# Reading an antibody interface with a dihydrodipicolinate synthase family protein

The target, a dihydrodipicolinate synthase family protein or one domain of it: MSAVRAGISGIMLPTVFPSLDHALPVLWDHVRRRPVRAAHRDFIRLCIGPGGGDGVAECLSRGGRWSVTLYIGDMTDWTAHPITITTRHAP

The starting antibody Fv: VH: EVQLVESGAEVKKPGSSVKVSCKASGGFLSNYSISWVRQAPGQGLEWMGRIIPFLGLARYAQKFQGRVTITADESTSTAYMELSSLRSEDTAVYYCARTSLAGLNLAMEYWGQGTTVTVSS VL: QSALTQPASVSGSLGQSVTISCTGTSSDVGDLDDVSWYQQHPGKAPNLMIYDTKRASGVSNRFSGSKSGNTASLTISGLQAEDEADYYCSSVGISQPGVFGGGTKLTVL

Structure prediction before any mutation:
Amino acid sequence: MSAVRAGISGIMLPTVFPSLDHALPVLWDHVRRRPVRAAHRDFIRLCIGPGGGDGVAECLSRGGRWSVTLYIGDMTDWTAHPITITTRHAP
Amino acid sequence: EVQLVESGAEVKKPGSSVKVSCKASGGFLSNYSISWVRQAPGQGLEWMGRIIPFLGLARYAQKFQGRVTITADESTSTAYMELSSLRSEDTAVYYCARTSLAGLNLAMEYWGQGTTVTVSS
Amino acid sequence: QSALTQPASVSGSLGQSVTISCTGTSSDVGDLDDVSWYQQHPGKAPNLMIYDTKRASGVSNRFSGSKSGNTASLTISGLQAEDEADYYCSSVGISQPGVFGGGTKLTVL
């Protein structure tokens, strides 16, 4: 199990976790309460939410880094917050 | 700007398969999907399925479950739709379309020009 | 079968307004927040006109989208000859399969 560094720009400072499995629930907890459009929340949930994480794990195993942008708000008034996960021993 | 370029027209016999490609000029971003939509002559648009390349996840309309396979190759920024056991009613124009999944909407914003598939004996 | 119901045709005179409805009828259509509208001229690929209630880039302000309950509406004001086309509503979700309405042929008189 590789340790990971994970954060959400402007929401959660980069934090080191013992594994991806420890990081995902913390990341999801920061996202699930935000005012996010339903479809965007569903996509983020597939990536890092309950039952997710396989796509992220695959990306980390190949390149040591995964990122997606979280959009908070609606179609006319939104802010962008990259979610980033890296392995501590990325290649 | 962003373009989706589909493979050329196909003429197929009943019972065979067709595989249509869709290359994204701007590459695949981890935050979008490729949908496949067909239109038989004189008919409406019919959603067939989509793939989320980053996740390797495909979803199909119930009508096509078992006959359609949608895949993607991230290294070539190309999605594929393969339809098997072709019949004359599969004669249609096949479009690919791109949807931003991590963006603010799920609209099919960019469309390929379509691939005509004709099934005849 | 489509879970989004559109009228088969509508018509209007040059300079007038028409409204095309799109009504969800089942659990295959969740929230209408993600309904989009497409225009298609003969022999051409569809073009995105409206996503949710917003105009796509480059779309004339004569086109507007709205929603109420389980019905989304596309309104075209100041009808012009080039507005004569087929119009489709669509709903595509992450957790739901996509669907198109049956399409509406707009005739400009």
């Amino acid at each position: 199990m590789s340790a990971v560094r994970a954060g959400i720009s402007g929401i959660m400072l980069p934090t080191v976790f013992p594994s991806l499995d420890h990081a995902l629930p913390v990341l999801w907890d920061h996202v699930r309460r935000r005012p996010v459009r339903a479809a965007h929340r569903d996509f983020i949930r597939l990536c890092i939410g309950p039952g997710g994480g396989d796509g992220v794990a695959e990306c980390l195993s190949r390149g040591g880094r995964w990122s997606v942008t979280l959009y908070i708000g609606d179609m006319t008034d939104w802010t962008a917050h990259p979610i980033t996960i890296t392995t501590r021993h990325a290649p | 700007e962003v373009q989706l370029v589909e493979s050329g027209a196909e003429v197929k016999k009943p019972g065979s398969s067709v595989k249509v490609s869709c290359k994204a000029s701007g590459g695949f971003l981890s935050n979008y999907s490729i949908s496949w939509v067909r239109q038989a002559p004189g008919q409406g648009l019919e959603w067939m399925g989509r793939i989320i390349p980053f996740l390797g996840l495909a979803r199909y309309a119930q009508k096509f479950q078992g006959r359609v396979t949608i895949t993607a190759d991230e290294s070539t920024s190309t999605a594929y739709m393969e339809l098997s056991s072709l019949r004359s009613e599969d004669t249609a124009v096949y479009y690919c379309a791109r949807t931003s999944l991590a963006g603010l909407n799920l609209a099919m914003e960019y469309w390929g020009q379509g691939t005509t598939v004709t099934v005849s004996s | 079968q489509s879970a989004l119901t559109q009228p088969a045709s509508v018509s209007g005179s040059l300079g007038q307004s028409v409204t095309i409805s799109c009504t969800g009828t089942s659990s295959d259509v969740g929230d209408l927040d993600d309904v989009s509208w497409y225009q298609q001229h003969p022999g051409k690929a569809p073009n995105l006109m409206i996503y949710d209630t917003k105009r796509a880039s480059g779309v004339s302000n004569r086109f507007s989208g709205s929603k109420s309950g389980n019905t989304a509406s596309l309104t075209i004001s100041g009808l012009q000859a080039e507005d004569e086309a087929d119009y489709y509503c669509s709903s595509v979700g992450i957790s739901q399969p996509g669907v198109f309405g049956g399409g509406t042929k707009l005739t400009v008189l």

The site on the target combines a helical stretch (A39, H40, D42, F43, L46, C47), strand residues (W66 to T69, Y71, W78) and the loop residues R37 and M75. At the start, CDR-H3 reaches from the target's F43 across to Y71 and W78. CDR-H2 sits by the target's G55 and W66, while the light chain meets its R37, M75 and helix.

All structures and outcomes here are computed, so treat them as plausible predictions that no experiment has checked. Antibody residues are labelled heavy or light and numbered sequentially along each chain. Each mutant is compared with the baseline, meaning the best design so far.

## CDR-H3 and the surrounding loops

For heavy S30M and A102W with light D34W, predicted binding is lower. In the baseline, heavy S30 and A102 only graze the target, while light D34 forms a salt bridge with target R37. The mutant cannot be placed reliably, so its contacts are unknown. Tryptophan cannot supply the aspartate's charge, which is one plausible cost.

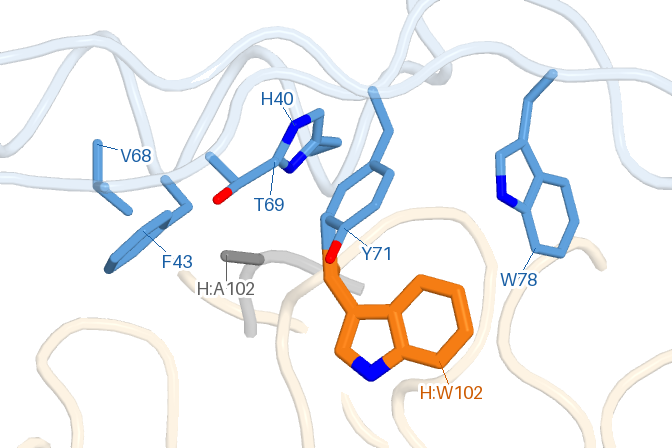
Heavy A102W, with the old side chain gray, the new one orange, and target residues including H40, T69 and Y71 blue. Throughout, dashed lines are the polar contacts of just the one model drawn; the text goes by what most predictions agree on, which may be fewer bonds.

In silico, heavy I52L, L101W and L104Q should lower affinity. Heavy I52 has no consistent partner, but heavy L101 rests against target F43, and heavy L104 against target Y71, M75 and W78. No dependable pose emerges for the mutant. Enlarging one leucine and making the other polar could disturb both hydrophobic patches.

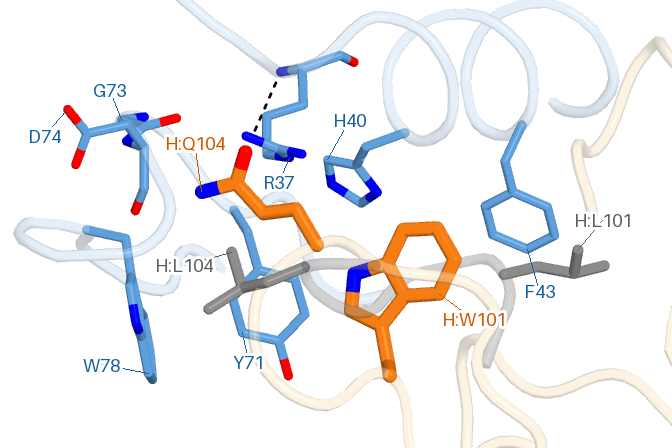
Heavy L104Q and L101W beside target R37, F43, Y71 and W78.

Modelled binding with heavy L55I and N105R worsens. Both original residues are peripheral: heavy L55 brushes the target around L46 and C47, and heavy N105 skims target M75. The mutant's position is uncertain, and those faint contacts do not explain the decline.

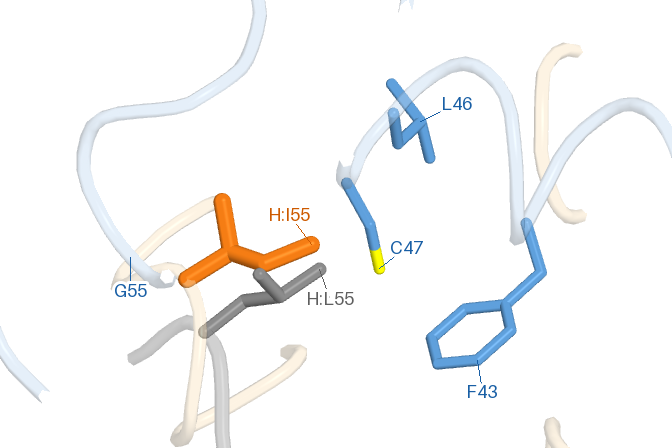
Heavy L55I near target F43, L46, C47 and G55.

The computed verdict on heavy G103I with L106F is weaker binding. Heavy G103 lies at the edge of target H40 and Y71, and heavy L106 touches target A39. A beta-branched residue in place of glycine may restrict the loop's backbone, but without a trustworthy pose that remains a guess.

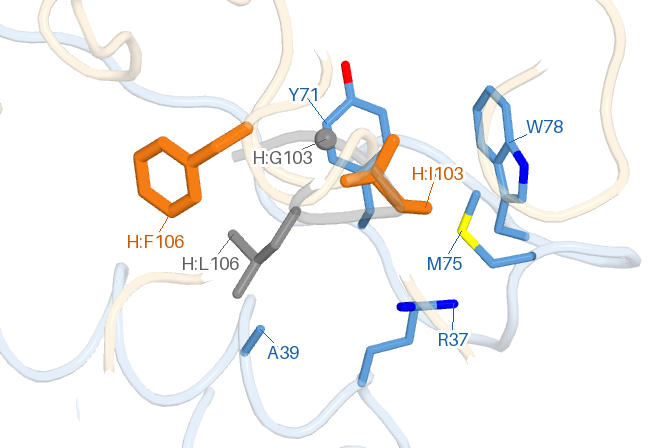
Heavy G103I and L106F with target A39, Y71, M75 and W78.

When heavy N31H, heavy L104W and light K54H enter the baseline, predicted binding declines. Heavy N31 has no stable contact to lose, whereas light K54 lies against target M75 and T76. The new arrangement is unresolved. Tryptophan may be too large for the place heavy L104 occupies beside target Y71 and W78.

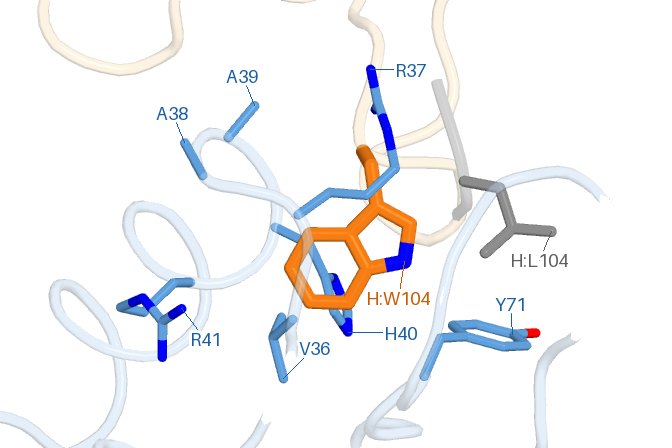
Heavy L104W, laid onto the baseline pose, near target R37, H40 and Y71.

After heavy L55H, heavy L104F and light Y51N, binding is tentatively predicted to fall. Heavy L55 makes only glancing contact, but heavy L104 and the framework residue light Y51 both help cover target M75. Reshaping one and shrinking the other could expose that methionine, although the model settles on no clear complex.

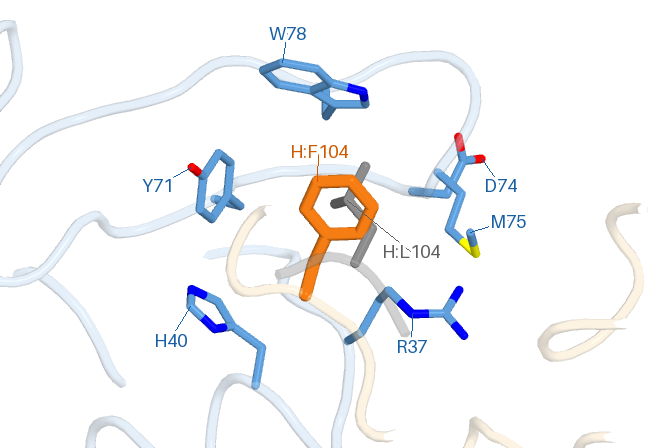
Heavy L104F among target R37, Y71, M75 and W78.

## The helical face and its edges

For heavy L101W with light I94F, expected binding is lower. Both original side chains touch target F43, and light I94 also meets target D42 and L46. The mutant has no reliable placement. Two larger rings converging on the same phenylalanine might crowd a surface that aliphatic side chains already fit.

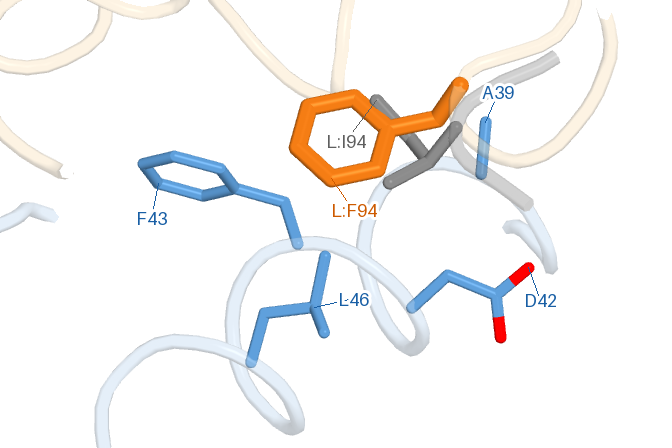
Light I94F facing target A39, D42, F43 and L46.

Heavy F54M, L55I and G103L should leave affinity about the same in silico, so the baseline stays. Heavy M54 keeps the phenylalanine's contact with target W66 but gives up G55 and C59. Heavy I55 now engages target C47, and heavy L103 reaches target F43. Elsewhere, light D33 loses its backbone hydrogen bond to target R37, and light K54 leaves target M75. The gains and losses appear to cancel.

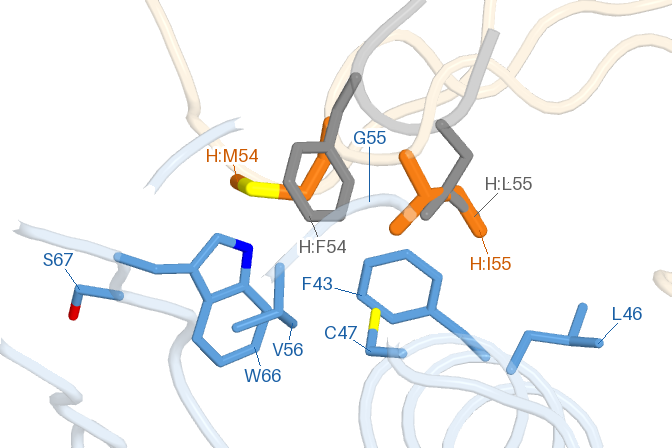
Heavy F54M and L55I near target F43, C47, G55 and W66.

## Around target R37, A39 and Y71

Predicted binding worsens with heavy L104W plus light D34S and D52Q. In the baseline, heavy L104 and light D52 both contact target M75, and light D34 pairs with target R37. The mutant's geometry is uncertain, but it repeats two possible liabilities: bulk at heavy 104 and loss of the negative charge at light 34.

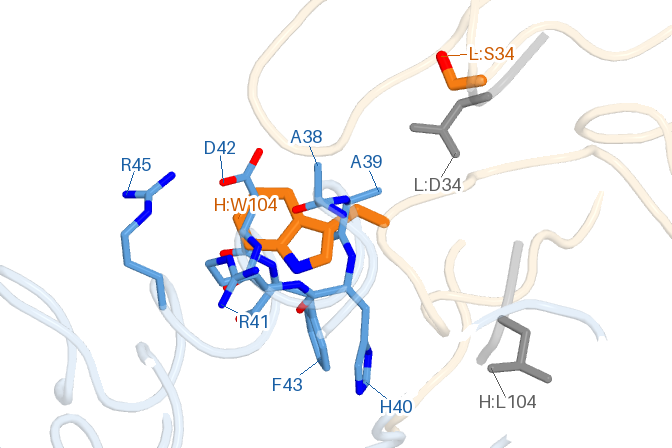
Heavy L104W and light D34S, overlaid on the baseline pose, with target A38 through F43 and R45.

For heavy L104P with L106F, the computed verdict is improved binding, and this becomes the baseline. Heavy P104 lets go of target M75 but retains Y71, W78 and the backbone hydrogen bond to R37. Heavy F106 spreads over target A39, H40 and F43, where leucine reaches only A39, and light S95 gains contact with target D42.

Proline may steady the loop while the phenyl ring covers more helix. Neither mutation is tested alone, and heavy L106F also appears in the losing pair with G103I, so its context seems to matter.

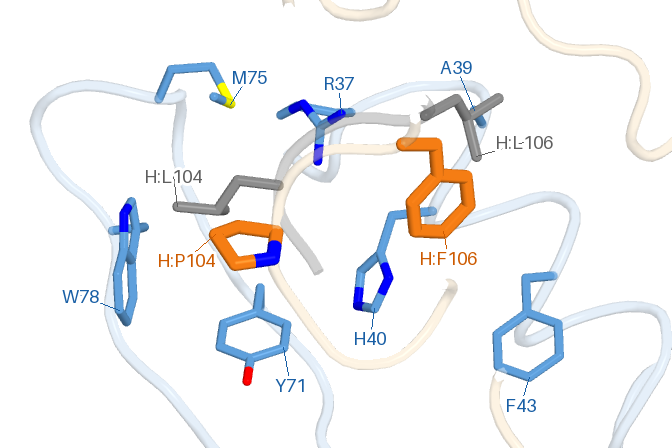
Heavy L104P and L106F with target R37, A39, H40, F43, Y71 and W78.

When heavy G103I and light I94F are introduced into this baseline, modelled binding drops sharply. Heavy G103 just skims target Y71, while light I94 sits against target D42 and F43. No convincing pose results. Each mutation has now featured in two losing combinations, which makes both suspect without separating their effects. Leucine at heavy 103 belongs to a neutral mutant, so size alone is an unlikely explanation there.

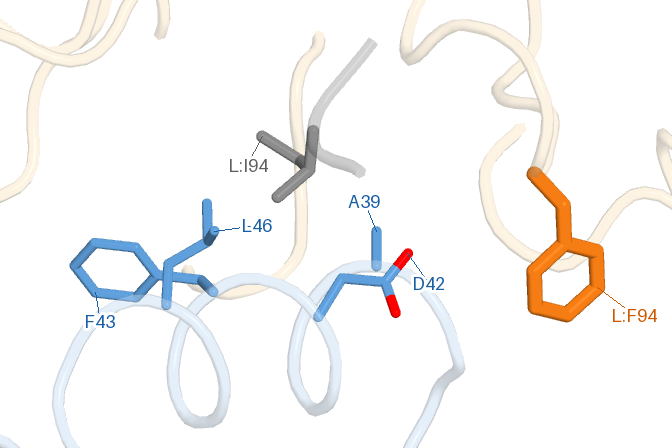
Light I94F, superimposed on the baseline pose, beside target A39, D42, F43 and L46.

## The strand around target W66 and the adjoining helix

Binding after heavy N31M and A102Q is tentatively predicted to improve, and both are carried forward. Heavy N31 only brushes target F43, whereas methionine reaches target W66 and V68. A flexible, nonpolar side chain suits that hydrophobic strand surface. Heavy Q102 keeps the backbone hydrogen bond that alanine makes to target Y71. The visible gain is at heavy 31, though the result belongs to the pair.

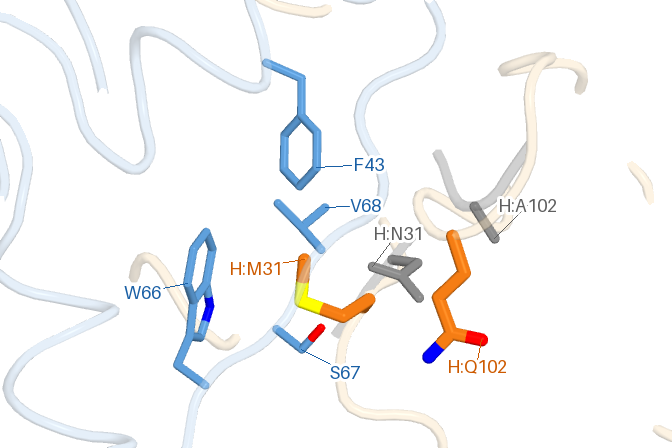
Heavy N31M and A102Q near target F43, W66, S67 and V68.

For heavy F54Q and S100N with light S95I, predicted binding is higher, and all three join the baseline. Heavy F54 contacts target F43, C47, G55 and W66, while glutamine merely grazes G55. Heavy 100 has no lasting target contact before or after. Light I95 trades the serine's hydrogen bond to target R45 for hydrophobic contact with L46, keeping D42. That extra helix coverage may help, but the contacts do not explain why losing the heavy F54 ring is affordable.

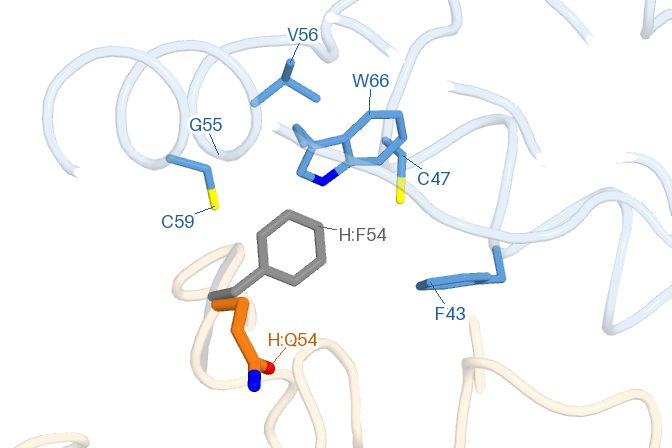
Heavy F54Q with target F43, C47, G55, C59 and W66.

## The loops bearing target R37 and M75

In silico, heavy P104Y with N105Q should lower affinity substantially. Tyrosine keeps target Y71 and W78 and adds M75, but the proline's backbone hydrogen bond to target R37 disappears. Heavy 105 remains marginal. Light D33 gains a backbone hydrogen bond to target R37, while light V92 loses target A39. The larger ring may shift the loop enough to outweigh its added contact.

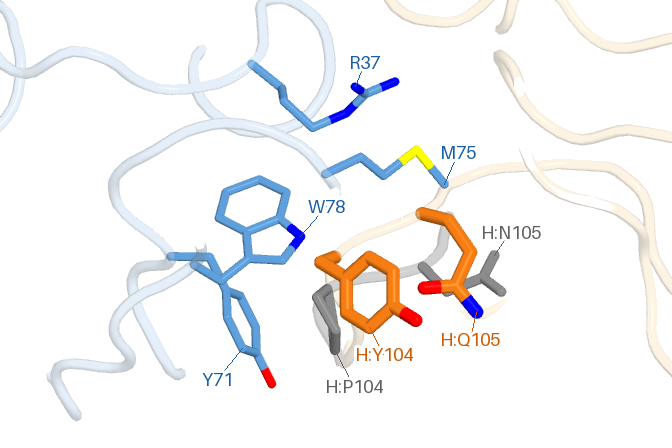
Heavy P104Y and N105Q beside target R37, Y71, M75 and W78.

Computed binding with light D34M and K54Y worsens. Light D34 supplies both a salt bridge to target R37 and a hydrogen bond to the target's A39 backbone. Methionine touches both residues and H40, but makes neither polar interaction. Light 54 moves from target M75 to W78.

Light D33 and D52 take up salt bridges to target R37, and light V35 meets target M75. However, heavy M31, light Y51 and light V92 lose target V68, M75 and A39, respectively. The compensation seems incomplete.

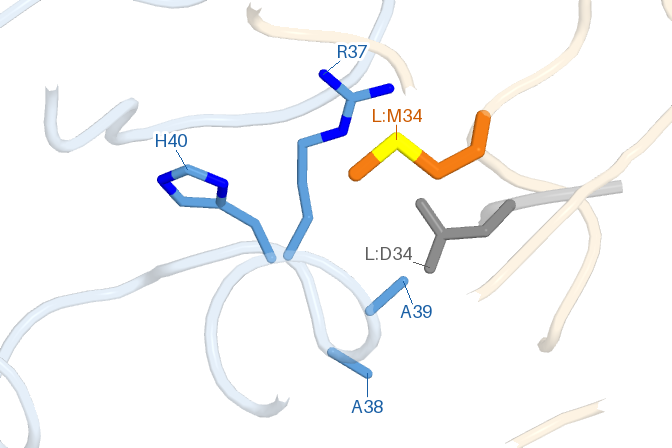
Light D34M next to target R37, A38, A39 and H40.

The predicted verdict on light D34V with K54V is much weaker binding. Light V54 still contacts target M75, as lysine does, but light V34 has no steady partner, and light V92 again loses target A39. This time no substitute salt bridge to target R37 appears, which may explain the larger drop.

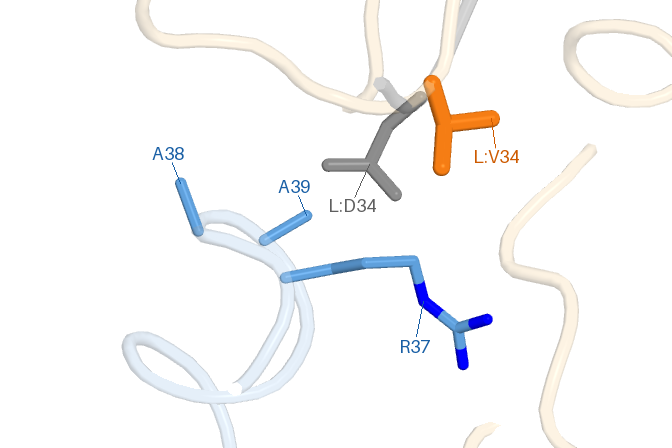
Light D34V alongside target R37, A38 and A39.

## Between the helix and the strand

When heavy M31F and F106S go into the baseline, expected binding declines steeply. Heavy F31 keeps the methionine's partners, target F43, W66 and V68. Heavy S106 scarcely reaches target A39 and abandons H40 and F43, and heavy Q102 loses a hydrogen bond to the target's S67 backbone. Uncovering the helix looks like the main cost, though heavy M31F may contribute.

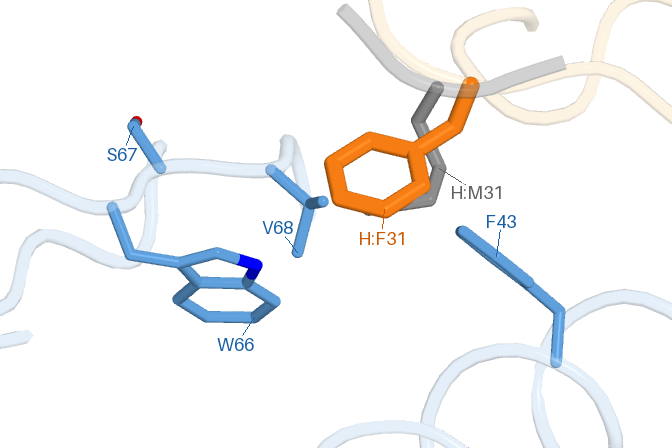
Heavy M31F with target F43, W66, S67 and V68.

After heavy I52Y and Q102W, the tentative prediction is greatly reduced binding. Heavy I52 only skirts target F43 and L46. In this baseline, however, heavy Q102 hydrogen-bonds to the backbone of target S67 and T69, lies against V68 and keeps its own backbone bond to Y71. The mutant cannot be positioned with confidence. Tryptophan lacks the amide's paired donor and acceptor, and either new ring could cause crowding.

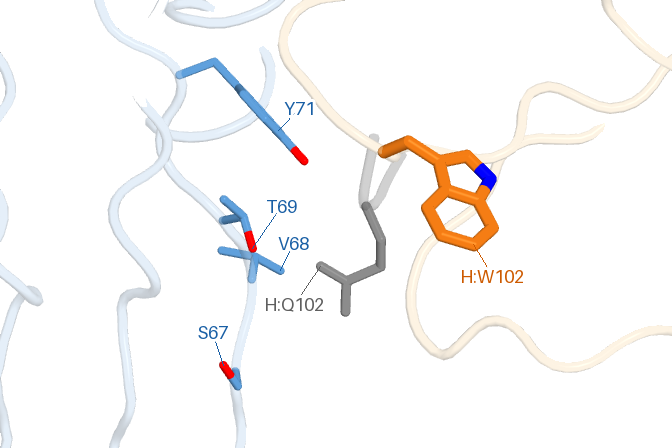
Heavy Q102W, laid onto the baseline pose, by target S67, V68, T69 and Y71.

## The whole interface

The best design carries heavy N31M, F54Q, S100N, A102Q, L104P and L106F, plus light S95I. It is predicted to bind far better than the start, and its interface is modelled with confidence.

Its sequence: VH: EVQLVESGAEVKKPGSSVKVSCKASGGFLSMYSISWVRQAPGQGLEWMGRIIPQLGLARYAQKFQGRVTITADESTSTAYMELSSLRSEDTAVYYCARTNLQGPNFAMEYWGQGTTVTVSS VL: QSALTQPASVSGSLGQSVTISCTGTSSDVGDLDDVSWYQQHPGKAPNLMIYDTKRASGVSNRFSGSKSGNTASLTISGLQAEDEADYYCSSVGIIQPGVFGGGTKLTVL

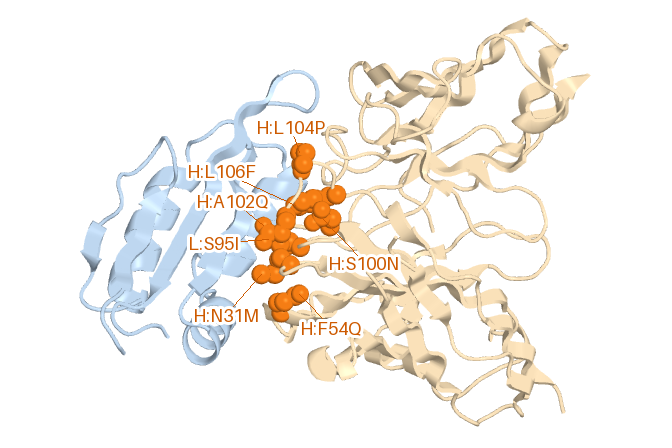
The final complex, with the target pale blue, the antibody pale orange and side chains that differ from the start as orange spheres.

The predictions favor hydrophobic coverage of the target's helix, centred on F43. That means an aromatic ring at heavy 106 and aliphatic side chains at heavy 101, light 94 and light 95, with heavy L55 and L57 along target C47 and L46. Methionine at heavy 31 extends the coverage to target W66 and V68. A compact proline at heavy 104 fits against target Y71 and W78, while light Y51, D52 and K54 surround target M75.

They also favor two polar anchors: an aspartate at light 34 for target R37 and the A39 backbone, and a glutamine at heavy 102 for the target's strand backbone.

They disfavor removing the charge at light 34, shrinking heavy 106 to serine, placing isoleucine at heavy 103, and putting large aromatics at heavy 101, 102 or 104 or at light 94. Because every mutant combines changes, these preferences are inferred from combinations, and they are best supported where a pattern recurs, as at light 34 and heavy 104.